How does a small protein grip helices whose greasy side chains lie close beside charged ones? It must bury the first kind without stranding the second. That is the problem posed by this site on L-2-amino-thiazoline-4-carboxylic acid hydrolase from Syntrophomonadaceae.

The target sequence, possibly a single domain: MDNRLFMYTLVNKLLLAASETMQPLPDGRTLLERIIEGLSDRVLDQFEKDLYPLGNDPVDWARAWIRLLSRQGFVVEEHYEFEEIGDNIEVRIFNGSCSYREYCRQADREGLLFVCPRMQSIKWIISKNTGPHKVVPRDMIHDHYCVAIIASLLQSKE

The starting 86-residue minibinder: QSAEEVIEDLLSDDYFKKAMKMFQRIINGDDDDEDNEDLKKFLDKLGVSLDDVKEHMKKFGNPEFQFFFALFLMAAIVDTLRNKFQ

Predicted starting complex, target first:
């Protein structure tokens, strides 16, 4: 088995177990979001150091992050679309090539909470560099694209 | 100890250093059966052999190494929460 395929097979199984574990807990979705973000801080930070300072535009950070992950072979950059809507960013990801697709699909089928790791990592890099944001899911896993809003938690005042 | 406190403890700098040392011992073949008994049991419940994990780890470049370390940390967090709250 290819190393990357083995890695994603393992991560999909582990994420499903995480959703099963979090499901009966108070605020289980928030706990899972915290785990994913904490892992991003600990491990993905190794890759973030190659990013230049990009200022305060969240979409610039999101695009740069996905480009970096694509250079590392984790994603296909062309499968990610970003659209600015006021202070927020709509993110559309083609889910046919998503490495987490089996997890999200199975958790949804079982009625378990699930958290898209890729949307959370995009929110993570944006929040780390521009201010607090949250992921607001729109249409996850049911169509060709997974769609969410990365919504700013700050008022649009200066 | 709450679930949130368990998560924060296992994401701490102190645990990160311990986990990295244990992870490197596993990669180098310096681990013993007691060191990885809980991990093996958890992976077995997922249908994943620890021996297969070790074989794949021998072929890692830096990106795979970092990704698997993240998975190791996640497994520790999930297993701890299952044991405390399930």
């Amino acid at each position: 088995m290819d190393n990357r395929l083995f890695m994603y097979t393992l991560v999909n199984k582990l994420l499903l177990a995480a959703s099963e574990t979090m499901q009966p807990l108070p605020d289980g979705r928030t706990l899972l979001e915290r785990i994913i973000e904490g892992l991003s801080d600990r491990v993905l930070d190794q890759f973030e150091k190659d990013l230049y300072p990009l200022g305060n535009d969240p979409v610039d950070w999101a695009r740069a992050w996905i480009r970096l992950l694509s250079r590392q072979g984790f994603v296909v950059e062309e499968h990610y679309e970003f659209e600015e809507i006021g202070d927020n960013i709509e993110v559309r990801i083609f889910n046919g090539s998503c490495s987490y697709r089996e997890y999200c699909r199975q958790a949804d089928r079982e009625g378990l909470l699930f958290v898209c790791p890729r949307m959370q990592s995009i929110k993570w890099i944006i929040s780390k560099n521009t201010g607090p944001h949250k992921v607001v899911p729109r249409d996850m896993i049911h169509d060709h694209y997974c769609v969410a809003i990365i919504a700013s938690l700050l008022q649009s005042k200066e | 100890q709450s679930a949130e406190e368990v998560i924060e403890d296992l994401l701490s700098d102190d645990y990160f250093k311990k986990a990295m040392k244990m992870f490197q011992r596993i990669i180098n073949g310096d681990d013993d059966d007691e060191d990885n008994e809980d991990l093996k049991k958890f992976l077995d419940k997922l249908g994943v052999s620890l021996d297969d994990v070790k074989e794949h780890m021998k072929k890692f470049g830096n990106p795979e190494f970092q990704f698997f370390f993240a998975l190791f940390l996640m497994a520790a967090i999930v297993d701890t929460l299952r044991n405390k709250f399930q």

All structures and binding effects here are computed, and none has been tested by experiment. Every swap is in the binder, and each round is compared with the reference, the best design so far.

Q: Would V53Y+M74W+I77M outcompete the starting reference for the target?

A: No, it is predicted to lose badly. Y53 on helix 4 adds target L10 to its contact with F6, but helix 5 suffers. Binder M74 lay against target L14, L15 and L39, and binder I77 against I35; neither replacement finds a steady partner. Tryptophan may be too bulky here.

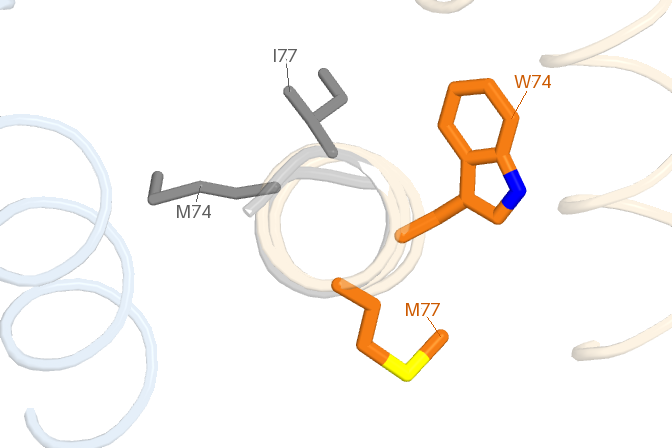
M74W and I77M, with the old binder laid onto the new pose, old side chains gray and new ones orange; target residues, blue in the close-ups, are too distant to draw here. Dashes in these pictures mark polar contacts in a single prediction; some don't hold up in repeat predictions, and the text doesn't count them.

Q: Weaker or stronger: the binder with E4W+V53T+L81F?

A: Weaker, by prediction. W4 on helix 1 spreads over target T30, L31 and R34, F81 adds target L25 to M22, and T53 keeps target F6. Elsewhere, binder F42 leaves target L14 and binder D52 leaves F6, so the larger rings may gain locally at the expense of overall fit.

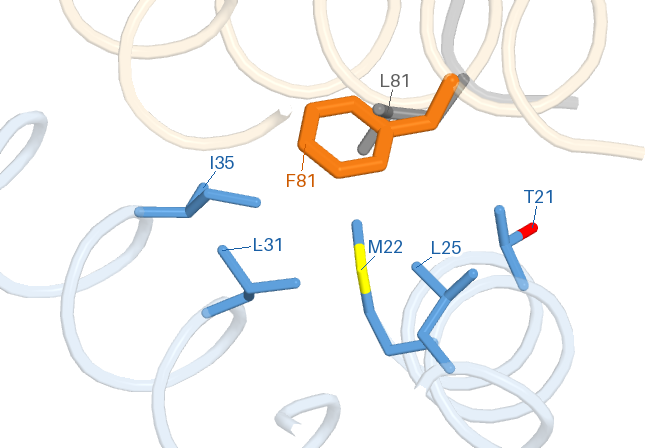
L81F beside target M22 and L25.

Q: Would you expect H56N+F69G+A70D to loosen this binder's hold?

A: Yes, the modeled hold loosens greatly. Binder H56 touched target M1, N3 and F6 and hydrogen-bonded to N3; asparagine keeps only F6. D70 gains a salt bridge to target R42 but brings charge against greasy L39. Position 69 has no steady target contact either way, though glycine could destabilize helix 5.

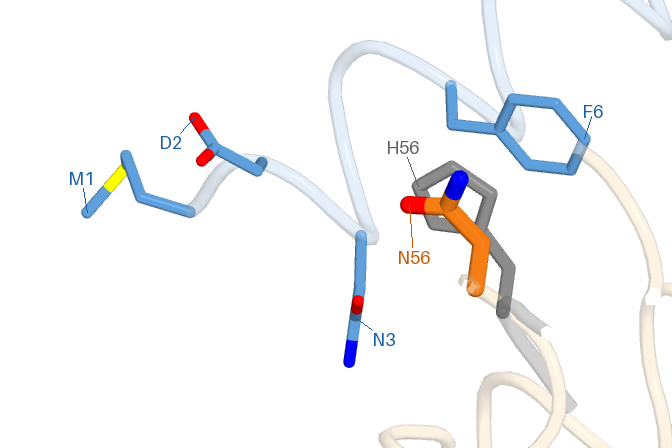
H56N near target M1, N3 and F6.

Q: Would E8Q+F67I+R82L outcompete the reference?

A: No, it plausibly loses by a wide margin. Neutral Q8 gives up the salt bridge to target R34, although binder E4 picks one up. Binder F67 covered target M7, Y8, V11 and F74, while the smaller isoleucine reaches only M7 and F74. L82 stays against target T21.

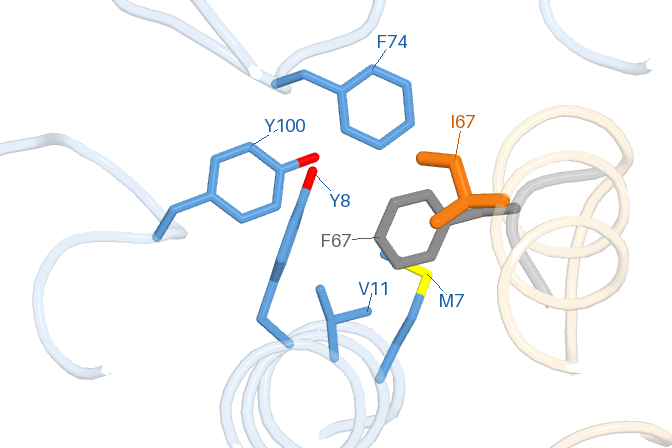
F67I among target M7, Y8, V11 and F74.

Q: Weaker or stronger: the binder with E4I+I7V+L11H?

A: Much weaker, the prediction says. On helix 1, I4 meets target L31 and R34, and V7 trades L31 for R34. H11 retains its backbone hydrogen bond to target R42 and adds I35. The contacts offer no clear explanation, though a polar ring may sit poorly against target I35 and G38.

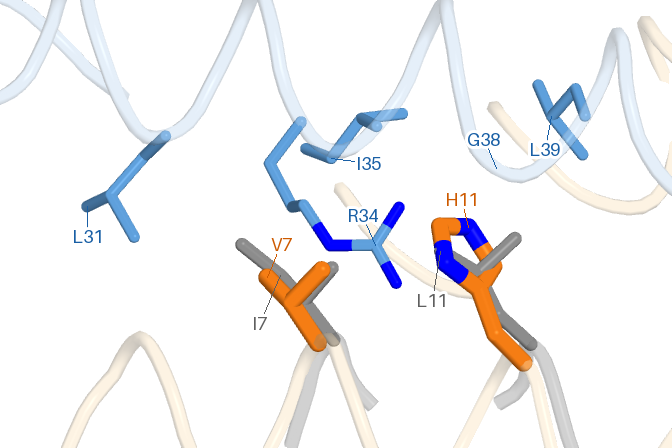
L11H and I7V facing target L31, R34, I35 and G38.

Q: Would you expect E8K+D13N+A70R to loosen the hold?

A: Yes, the predicted hold is far looser, and the complex cannot be placed reliably. Binder E8 and D13 had paired with target R34 and R42, and binder A70 touched V43. Removing both acids while adding positive charge plausibly repels those arginines.

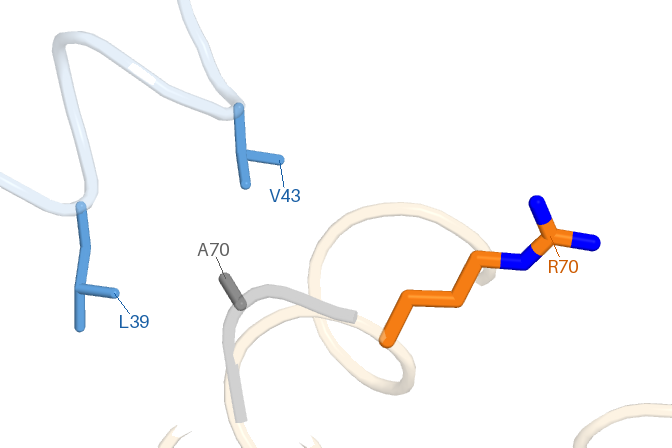
A70R laid onto the earlier design's pose, near target L39 and V43.

Q: Would H56V+L71N+V78F outcompete the reference?

A: No, it is expected to lose heavily, again without a trustworthy arrangement. Valine cannot make binder H56's side-chain hydrogen bond to target N3. Asparagine puts an amide where binder L71 met nonpolar target L10, V11 and L14, and F78 may crowd target A18. Any of these could be responsible.

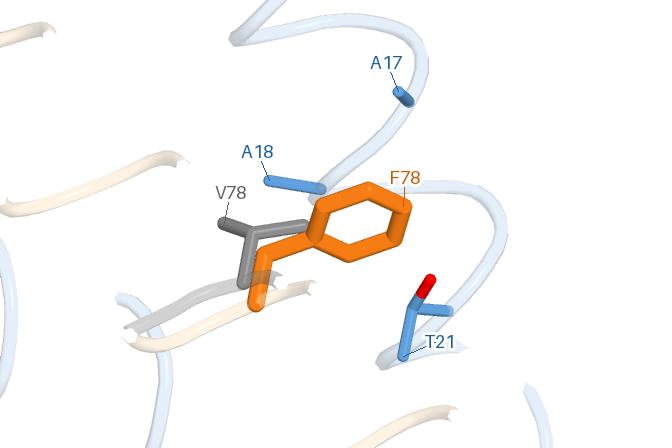
V78F with target A17, A18 and T21.

Q: Weaker or stronger: the binder with L43I+K59Y+E64R?

A: Neither, as modeled. Binder positions 43 and 59 only grazed the target and now make no steady contact. On helix 5, E64R replaces a salt bridge to target R4 with neighboring like charges. The even result suggests that this pair contributes little, unless the other swaps compensate.

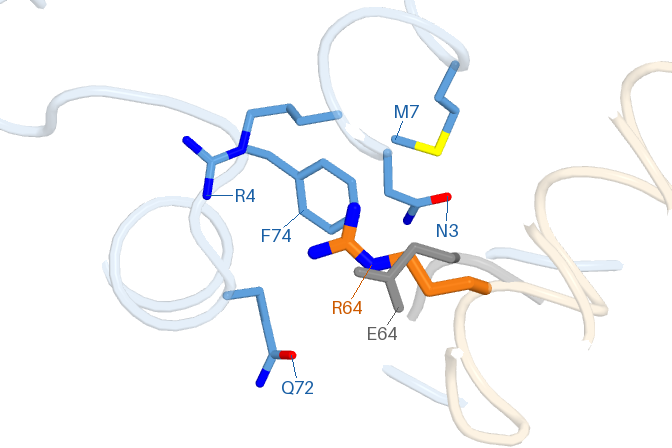
E64R near target R4 and M7.

Q: Would you expect F42M+D52W+F67M to loosen the hold?

A: Yes, it is predicted to loosen. M42 on helix 3 loses target L14, and W52 merely keeps target F6. M67 holds target M7, Y8 and F74 but misses V11. Flexible methionine may fill these spaces less well than a flat ring.

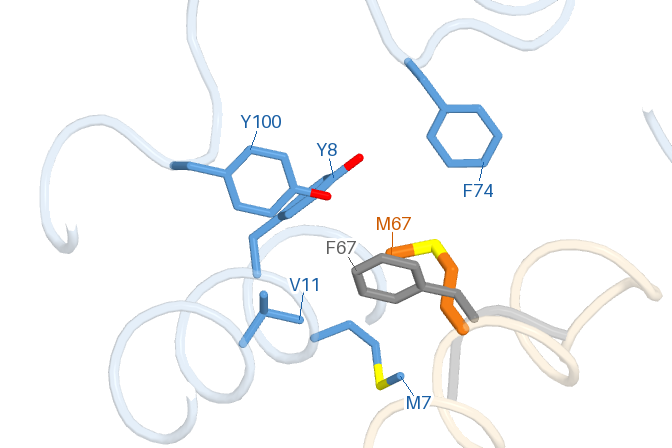
F67M among target M7, Y8, V11 and F74.

Q: Would F60L+A70Q+M74L outcompete the reference?

A: Yes, plausibly it would, and it becomes the new reference. Loop residue L60 still touches target N3, and Q70 shifts from target V43 to L39. L74 keeps methionine's partners, target L14, L15 and L39, while binder M57 newly meets M7. Leucine may fill the same hollow with less flexibility to lose, but the credit is shared.

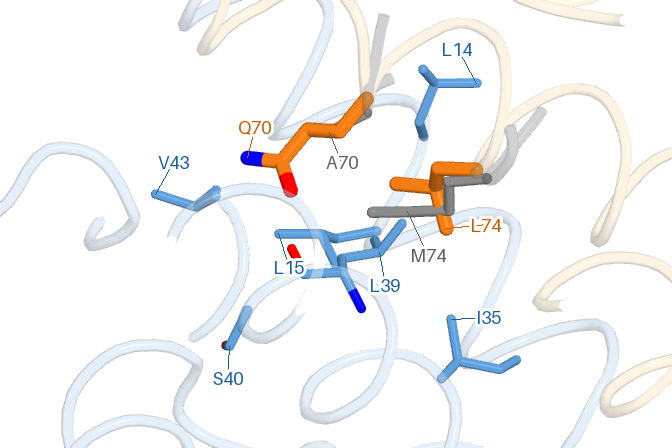
M74L and A70Q facing target L14, L15, L39 and V43.

Q: Weaker or stronger: the binder with E4M+I7V+D13E?

A: Neither; the predictions are about level, so the reference stays. M4 gains target T30, L31 and R34, while V7 keeps I35 but loses L31. E13 only brushes target R42, where aspartate formed a salt bridge. Gains and losses may cancel. Valine at 7 seems tolerable, casting suspicion on its earlier companions, E4I and L11H.

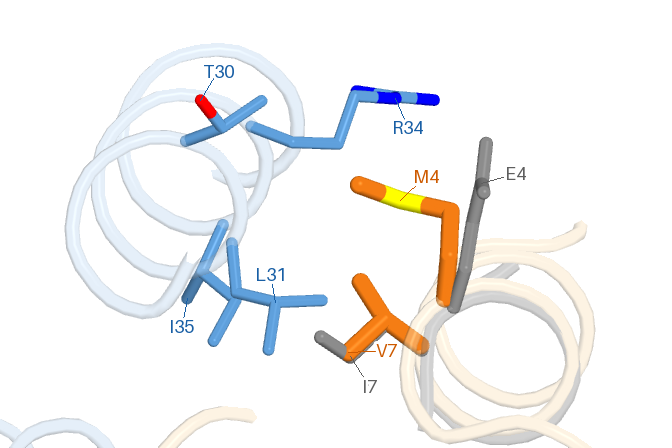
I7V and E4M beside target T30, L31, R34 and I35.

Q: Would you expect H56L+Q66Y+V78I to loosen the hold?

A: Yes, sharply, according to the model. L56 keeps target N3 and F6, Y66 keeps target Q46, and I78 adds target L14 to A17 and A18. These contacts do not explain the drop. Binder D52, M57 and K59 lose their partners, however, hinting that helix 4 shifts.

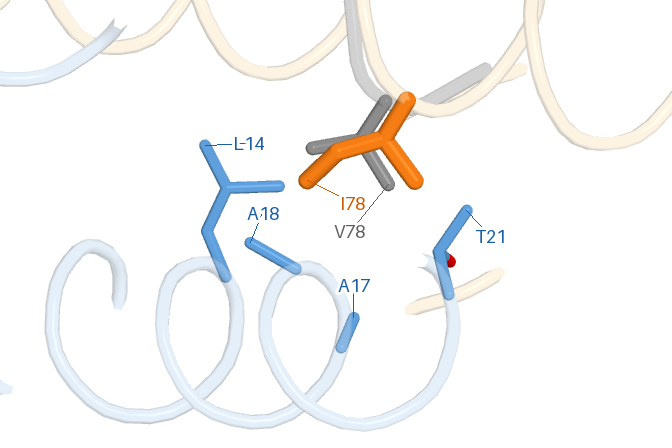
V78I with target L14, A17 and A18.

Q: Would I7F+D13N+L74H outcompete the reference?

A: No, it is predicted to fall far behind. F7 adds target R34, but N13 loses the salt bridge to target R42, and backbone hydrogen bonds to that arginine vanish too. H74 leaves target L14, L15 and L39 for I35, as though a polar ring cannot settle among the leucines.

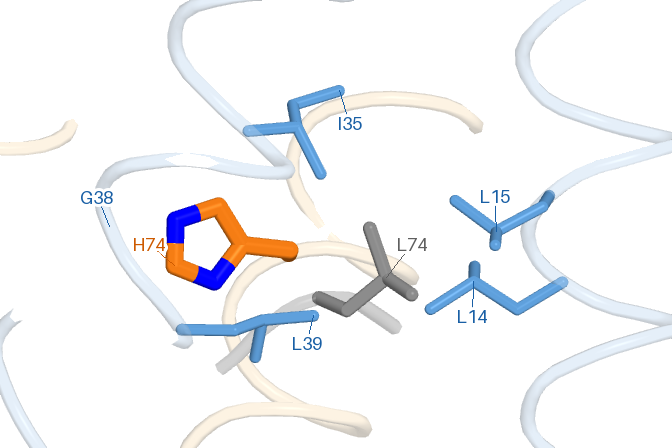
L74H near target L14, L15, I35 and L39.

Q: Weaker or stronger: the binder with M20R+L43N+M57D?

A: Far weaker, computationally. D57 abandons target M7, a poor partner for an acid, and nearby binder D52 and V53 lose target F6. Binder positions 20 and 43 had little or no target contact, so polar replacements there may instead disturb the binder's own fold.

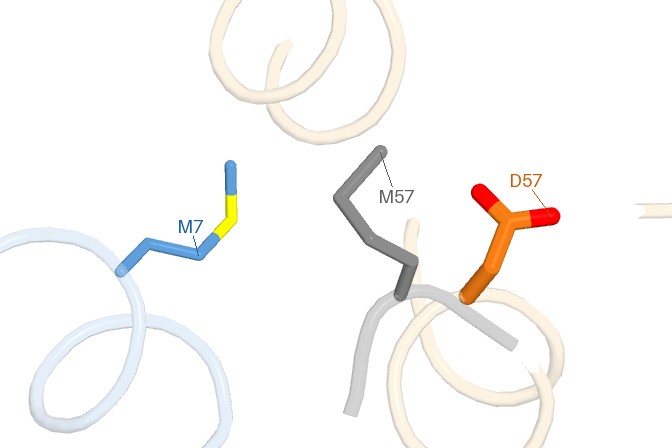
M57D and target M7.

Q: Would you expect Q66F+L71F+V78T to loosen the hold?

A: No, the modeled hold tightens, and these swaps join the reference. F71 keeps target V11 and exchanges L10 and L14 for L15 and Y100, while binder F72 takes up target M7 and L10. T78, a polar match for valine's size, adds target T21 to A17 and A18. F66 leaves target Q46 and just skims V43. The aromatic repacking may explain the gain, though no swap is isolated.

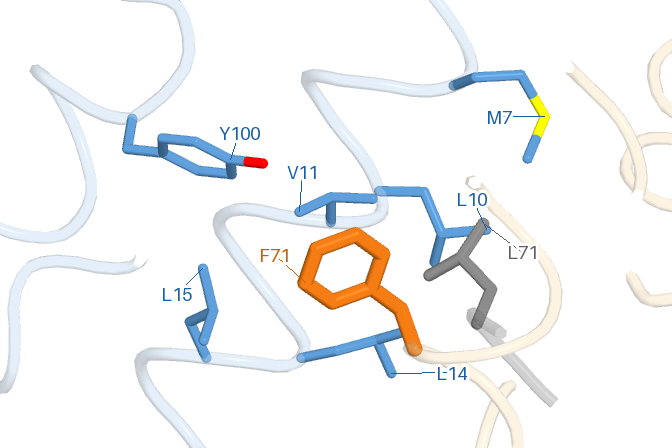
L71F among target L10, V11, L14, L15 and Y100.

Q: Would I7S+L11F+H56Q outcompete the reference?

A: No, it is expected to lose by a long way. Small, polar S7 retreats from target L31 and I35. F11 adds I35 but loses the backbone hydrogen bond to target R42, and the salt bridges from binder E8 and D13 disappear. Q56 keeps target F6 and hydrogen-bonds to N3, so the trouble plausibly lies around helix 1.

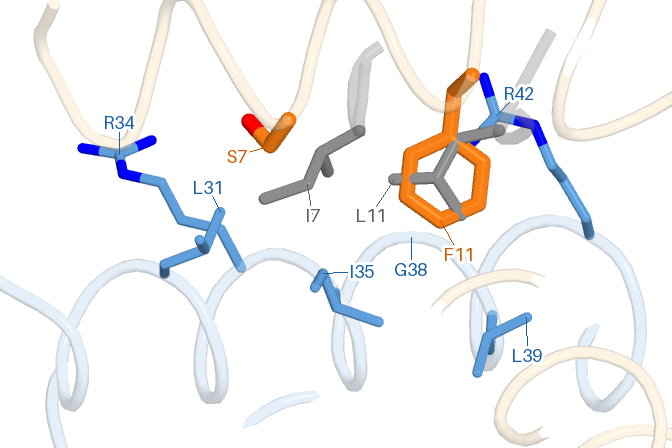
L11F and I7S facing target L31, I35, G38, L39 and R42.

The best design overall carries F60L+Q66F+A70Q+L71F+M74L+V78T. It is predicted to bind better than the start, with a confidently modeled interface.

Its sequence: QSAEEVIEDLLSDDYFKKAMKMFQRIINGDDDDEDNEDLKKFLDKLGVSLDDVKEHMKKLGNPEFFFFFQFFLLAAITDTLRNKFQ

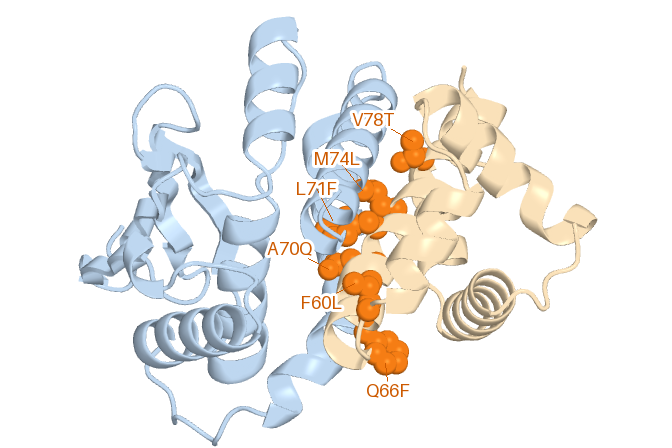
The whole final complex, with the target pale blue, the binder pale orange and side chains changed from the start as orange spheres.

What does this target want? The predictions favor a largely nonpolar face on binder helix 5: phenylalanines at 67, 68, 71 and 72 over the target surface around M7, Y8, V11 and L15, leucine at 74, neutral glutamine at 70 and compact threonine at 78. On one flank they favor aliphatic side chains at binder 7 and 11, with acids at 8 and 13 facing target R34 and R42. On the other they favor H56 and M57 against target N3, F6 and M7; every variant that replaced H56 fared much worse.

They disfavor charge at binder 57 or 70, rings at 11 or 74, asparagine at 71 and extra bulk at 78. Because swaps always came in groups, each preference is an inference, and added contacts alone do not guarantee better predicted binding.